# Design review of a minibinder against YtzB

The target was the uncharacterized protein YtzB from Bacillus subtilis.

Target sequence: MKLRHLLLGAGLGICTAVVVRQYVMKPYISSEKALRIVKSAFKQRGPIDGSWIYTQPEPYNINGETVQVYKTGITRSAFGELEQYEVMVDAKTGEIVDVIDTIAS

Starting binder sequence: EKEIVVKINGESPEELINEVIKKYDELLKKSGEKKDEKMKELIKKIFWPPLSEASEDKELILYIDQ

Modelled complex:
């Protein structure tokens, strides 16, 4: 089965390489779209007082992998208490990949 | 919704916050809205972290929601 194992491995390698190439070659979404995605997700649970975004993507390490992200922030009030989050958005997919509560104690 | 663009080029966070407040006041004048001292304190709380943590040559877009 040496040849069959090579063909199965090569087939799996080709499918993996195609998926990786499609992601690597994908252009960045705009910073405006990235923040819009974040605002839409957070507005589902209430109004936002303010938000911000660094317009340039930056590298972000998560689970041992480095991806390009837009670093954003959200501030809202809930029951008179201020909530603040930093939200990392994959610059290619628009997926929220990390949320950091910057007020939690 | 008010939008403020800030380009960071060696300014201190204090200078940047004052710039943001000035731009906010200008937007209020254009819209005919009254000054809001509570909003100025909120602006400081919302935007101090990104302004104080940014390296040089960063561009930041800030949104103040009504």
């Amino acid at each position: 089965m040496k040849l069959r194992h090579l063909l199965l491995g090569a087939g799996l390698g080709i499918c993996t390489a195609v998926v990786v190439r499609q992601y690597v070659m994908k252009p960045y979404i705009s910073s405006e779209k990235a923040l819009r995605i974040v605002k839409s997700a957070f507005k589902q649970r209430g109004p936002i007082d303010g938000s911000w975004i660094y317009t340039q993507p930056e590298p972000y390490n998560i689970n041992g992998e480095t991806v390009q992200v837009y670093k954003t922030g959200i501030t809202r009030s809930a029951f008179g208490e201020l909530e603040q989050y930093e939200v990392m958005v994959d610059a290619k997919t628009g997926e929220i990949v990390d949320v950091i509560d910057t007020i939690a104690s | 919704e008010k939008e403020i663009v800030v380009k960071i080029n060696g300014e201190s966070p204090e200078e940047l916050i004052n710039e943001v407040i000035k731009k906010y006041d200008e937007l209020l004048k254009k819209s005919g809205e009254k000054k809001d001292e509570k909003m100025k304190e909120l602006i400081k709380k919302i935007f101090w972290p990104p302004l104080s943590e940014a390296s040089e040559d960063k561009e930041l877009i800030l949104y103040i929601d009504q």

All structures and binding changes were computed rather than measured, and each outcome reflects how a variant's predicted interface was rated.

Trial 1. Tyrosine in place of Pro49 in the binder's second helix, with isoleucine in place of Leu60 in its second strand, improved predicted binding. Proline had made no consistent contact, whereas tyrosine lay against the target's Trp52, Glu86 and Thr102 and hydrogen-bonded to Glu86. Isoleucine kept leucine's contacts with target Trp52 and Tyr54 but lost Ile53. The aromatic ring offered a plausible explanation, though neither edit was tested alone. Both entered the working design.

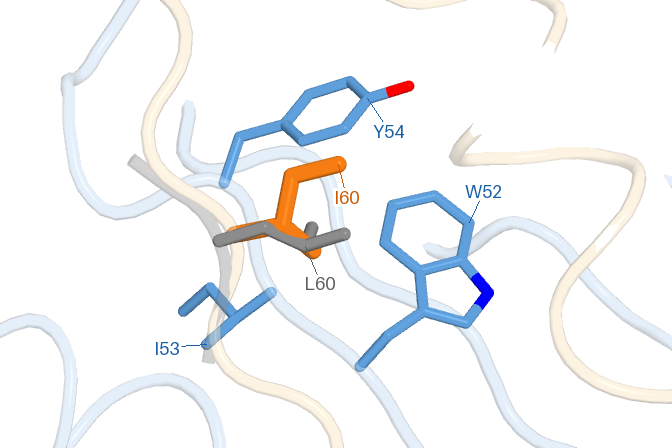
Isoleucine (orange) in place of binder Leu60 (gray), with target Trp52, Ile53 and Tyr54 in blue. In every panel, a dashed line is a polar contact in that particular model; some don't hold up in repeat predictions, and the text doesn't count them.

Trial 2. With alanine in place of Leu42 and asparagine in place of Tyr49, both in the binder's second helix, predicted binding was essentially unchanged. Alanine gave up leucine's contact with target Leu82, and asparagine lost tyrosine's partners and only grazed target Gln84. The contacts did not explain why this cost so little, which cast doubt on tyrosine as the sole source of the earlier gain. Neither edit was kept.

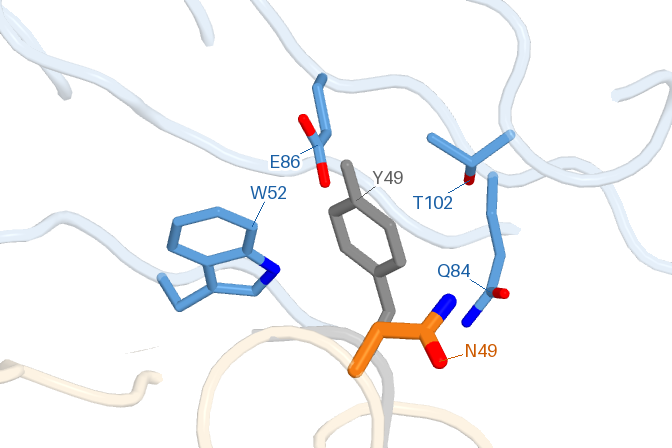
Asparagine in place of binder Tyr49, with target Trp52, Gln84, Glu86 and Thr102.

Trial 3. Leucine in place of Tyr63, in the binder's second strand, ranked about level with the working design. Like tyrosine, it rested on target Leu35 and formed a backbone hydrogen bond with Ser51, and it also reached Lys39. Strand pairing runs through the main chain, which may be why the ring was dispensable. Tyrosine stayed.

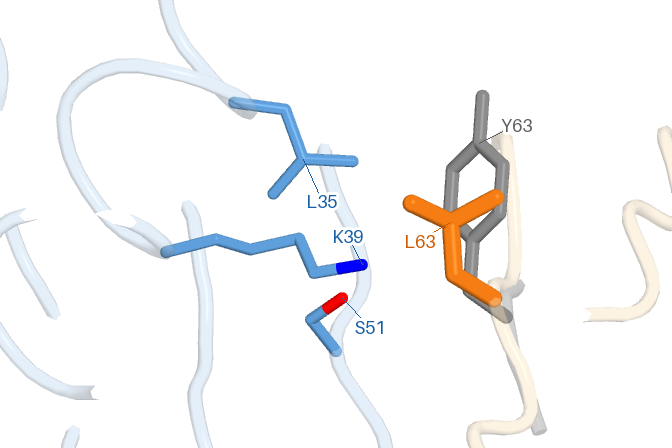
Leucine in place of binder Tyr63, with target Leu35, Lys39 and Ser51.

Trial 4. Predicted affinity rose slightly with asparagine in place of Asp65, near the end of the same binder strand. Backbone pairing with target Asp49 and contact with Ile48 persisted, while asparagine added a hydrogen bond to the Ile48 backbone and settled against Asp49. An amide can donate a hydrogen bond where a carboxylate cannot, which may have offered a marginal advantage. The edit was carried forward.

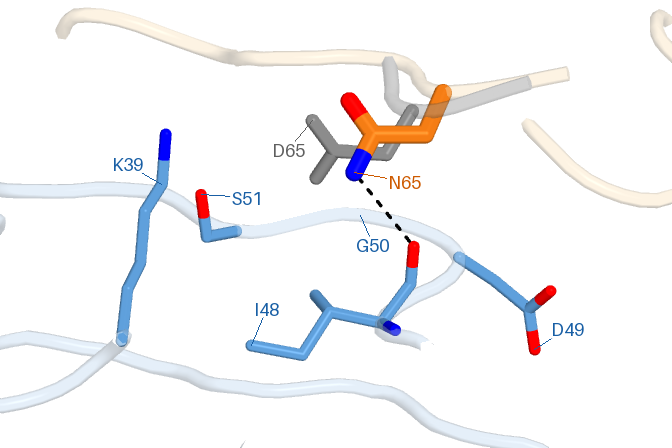
Asparagine in place of binder Asp65, with target Lys39, Ile48, Asp49, Gly50 and Ser51.

Trial 5. A binder with tyrosine in place of Leu42 and methionine in place of Ile46, both in the second helix, was predicted to bind more tightly. Where leucine had touched only target Leu82, tyrosine also covered Thr75 and Asp49 and hydrogen-bonded to the latter. Methionine retained isoleucine's contacts with target Asp49 and Thr75, lost Gly50, and had a backbone hydrogen bond to Gln84. Either the broader ring or a better fit of the flexible methionine could have been responsible. Both joined the working design.

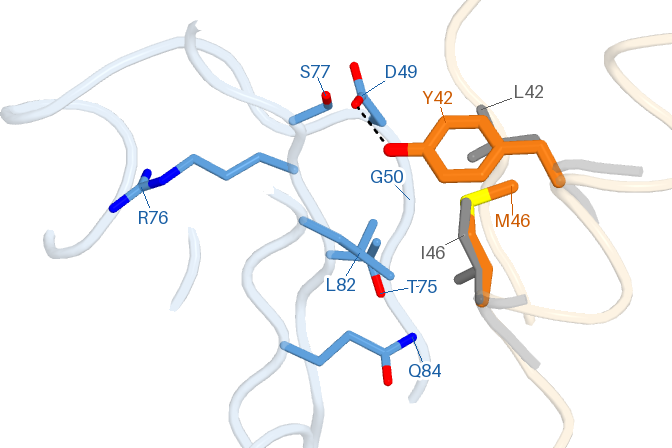
Tyrosine in place of binder Leu42 and methionine in place of Ile46, with target residues including Asp49, Thr75, Leu82 and Gln84.

Trial 6. Glutamate in place of Asn9, in a binder loop, left predicted binding about the same. Neither residue engaged the target consistently, so the added charge probably had little to act on. It was not adopted.

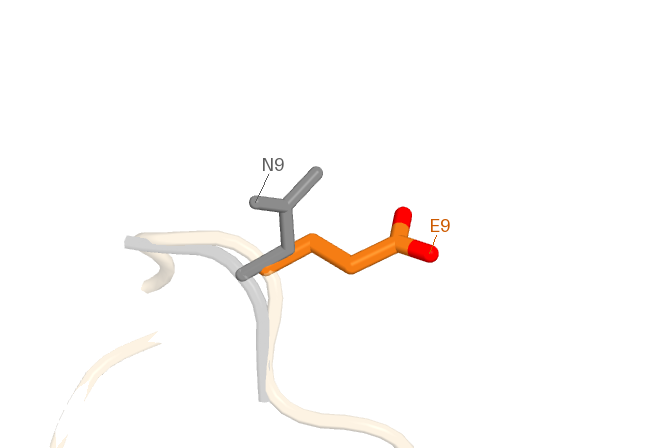
Glutamate in place of binder Asn9, with no target residue near enough to be drawn.

Trial 7. With aspartate in place of Tyr42 in the binder's second helix and tyrosine in place of Ile60 in its second strand, predicted affinity fell sharply. Aspartate lost the contacts with target Asp49, Thr75 and Leu82. The new tyrosine still met target Trp52 and Tyr54, but binder Pro50 and Ala54 lost their hold on Tyr54, including the backbone hydrogen bond from Pro50. New contacts elsewhere, such as binder Leu62 with target Trp52, did not compensate. The bulkier ring may have crowded this patch, or target Asp49 may have repelled the aspartate. Both edits were discarded.

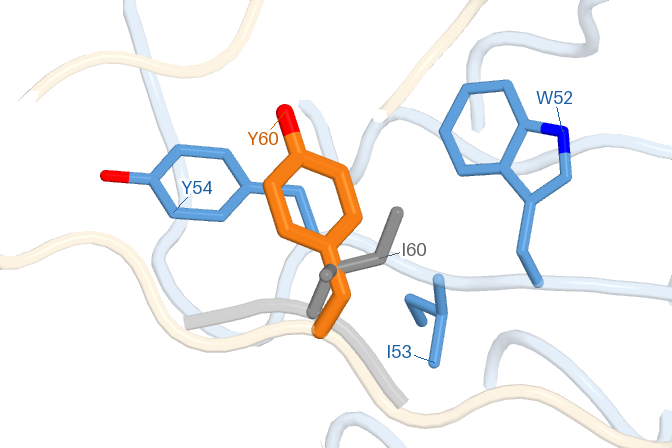
Tyrosine in place of binder Ile60, with target Trp52, Ile53 and Tyr54.

Trial 8. Asparagine in place of binder Tyr49, together with isoleucine in place of Ala54 in the following loop, ranked lower than the working design. Asparagine lost the contacts with target Trp52, Glu86 and Thr102, while isoleucine sat against target Tyr54 as alanine had. Binder Lys58 lost its salt bridge to target Glu58, and binder Glu53 gained one to target Lys71 but approached the like-charged Glu86. Since asparagine had been tolerated in trial 2, the larger residue at position 54 was a reasonable suspect, although the surrounding sequence also differed. Neither edit was retained.

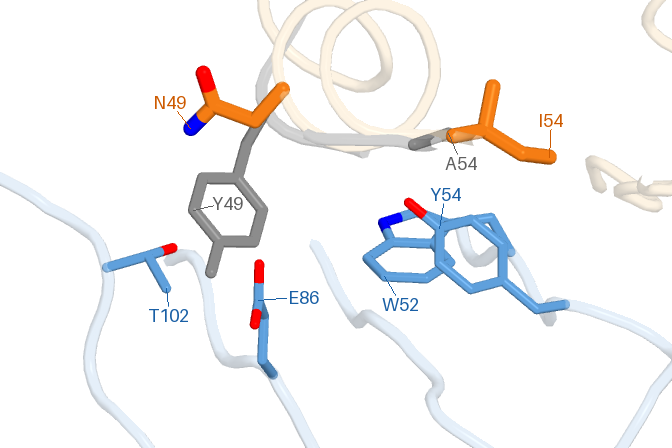
Asparagine in place of binder Tyr49 and isoleucine in place of Ala54, with target Trp52, Tyr54, Glu86 and Thr102.

Trial 9. Glycine in place of Tyr42, in the binder's second helix, was expected neither to help nor to hurt. It removed the hydrogen bond to target Asp49 and the packing against Asp49, Thr75 and Leu82, so these apparently contributed little. By inference, Met46 was the likelier source of the gain in trial 5, and loss of the ring alone did not account for trial 7. The working design kept tyrosine.

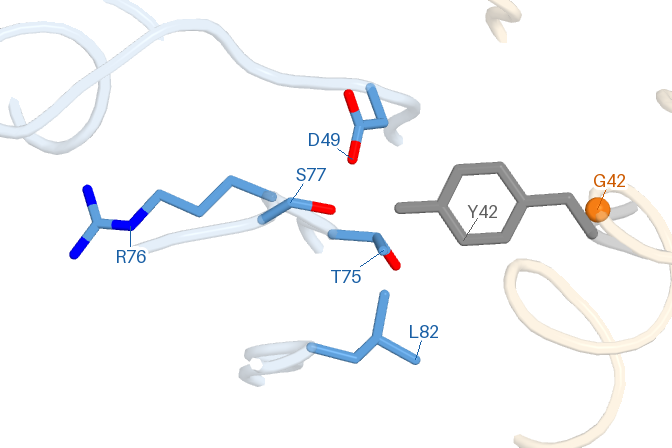
Glycine in place of binder Tyr42, with target residues including Asp49, Thr75 and Leu82.

Trial 10. Histidine in place of Glu59 and glutamine in place of Asn65, toward opposite ends of the binder's second strand, made no clear difference to predicted affinity. Histidine reproduced glutamate's packing and hydrogen bonds with target Thr55. Glutamine lost the hydrogen bond to target Ile48 but remained paired with the Asp49 backbone. The preserved strand pairing probably mattered more than either side chain. Both edits were set aside.

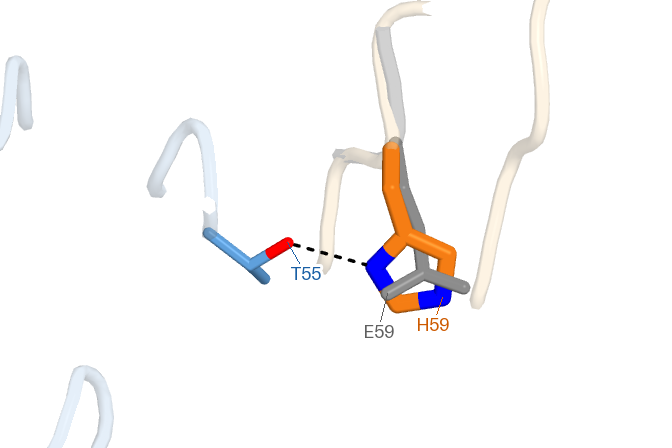
Histidine in place of binder Glu59, with target Thr55.

Trial 11. Glutamine in place of Glu1 at the binder's amino terminus, with aspartate in place of Asn65, left predicted binding effectively unchanged. At position 1, the salt bridge to target Lys39 became a hydrogen bond. Aspartate lost the bond to target Ile48 but formed its own salt bridge with Lys39, so the changes may have offset each other. The working design stood.

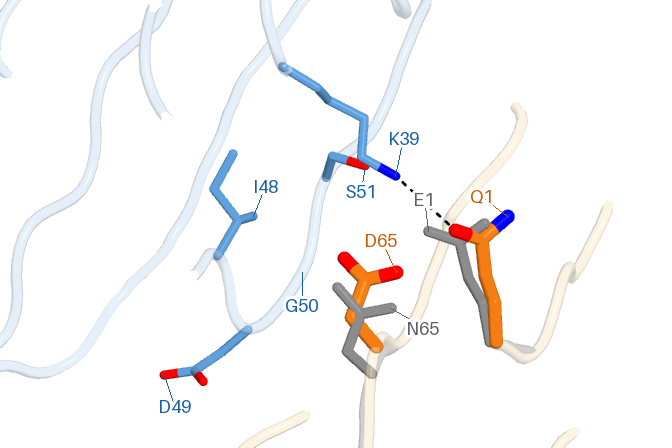
Glutamine in place of binder Glu1 and aspartate in place of Asn65, with target residues including Lys39, Ile48 and Asp49.

Trial 12. Tyrosine in place of both Phe47, in the binder's second helix, and Ile64, in its second strand, reduced predicted binding. Position 47 still leaned on target Trp52. Position 64, which had only brushed target Asp49, now brushed Gly50 too, and binder Asn65 lost its packing against Asp49. These small shifts did not explain the result, though the added hydroxyl or bulk may have fitted poorly within the binder. Both edits were dropped.

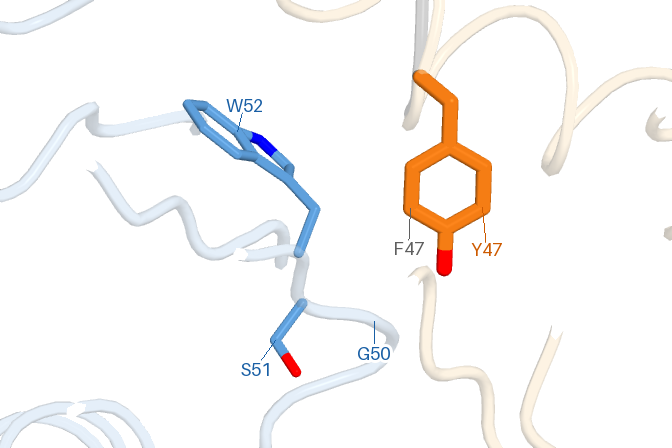
Tyrosine in place of binder Phe47, with target Gly50, Ser51 and Trp52.

Trial 13. With histidine in place of binder Asn65, the design ranked about the same. Histidine kept the backbone pairing with target Asp49, exchanged the hydrogen bond to Ile48 for one to Ser51, and spread across Lys39, Ile48, Asp49 and Gly50. The wider footprint brought no predicted benefit, and asparagine remained.

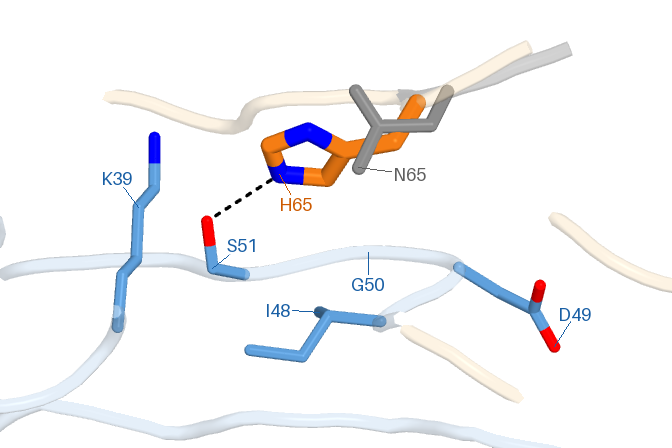
Histidine in place of binder Asn65, with target Lys39, Ile48, Asp49, Gly50 and Ser51.

Trial 14. Given glutamate in place of Lys23 in its first helix and aspartate in place of Asn65, the binder was predicted to bind about as tightly as before. Position 23 had no lasting target contact in either form. Aspartate lost the hydrogen bond to target Ile48 but stayed paired with Asp49, again suggesting that asparagine's advantage was small. Neither edit was taken forward.

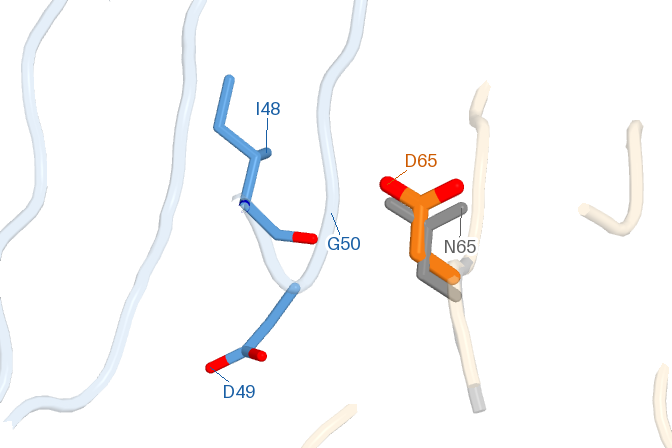
Aspartate in place of binder Asn65, with target Ile48, Asp49 and Gly50.

The best design overall came from trial 5. It carried Tyr42, Met46, Tyr49, Ile60 and Asn65, ranked far higher than the start, and had a confidently predicted interface.

Final binder sequence: EKEIVVKINGESPEELINEVIKKYDELLKKSGEKKDEKMKEYIKKMFWYPLSEASEDKEIILYINQ

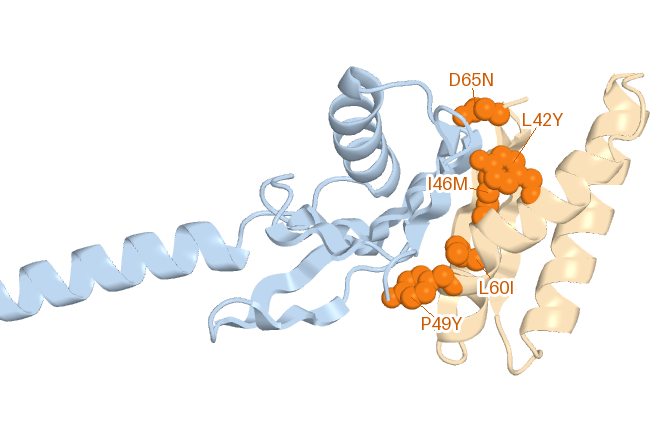
The final complex, with the target pale blue, the binder pale orange and the side chains that differ from the start as orange spheres.

Against this target, the predictions favored a binder strand whose positions 59, 61, 63 and 65 paired with the backbone of target Thr55, Ile53, Ser51 and Asp49. Side chains at 59, 63 and 65 tolerated the replacements tried, with a slight preference for asparagine at 65. Alongside that strand, binder Phe47, Tyr49, Pro50, Ala54 and Ile60 gave target Trp52 and Tyr54 a largely nonpolar surface, while binder Glu1 and Lys58 supplied opposite charges for target Lys39 and Glu58. Near target Asp49 and Thr75, a flexible, hydrophobic methionine at binder position 46 appeared useful, whereas position 42 needed no large side chain.

The predictions disfavored the binder combinations of Asp42 with Tyr60, Asn49 with Ile54, and Tyr47 with Tyr64. Those edits came in pairs, so the lesson is tentative: avoid extra bulk around target Trp52 and Tyr54, and avoid an acidic side chain at binder position 42, close to target Asp49.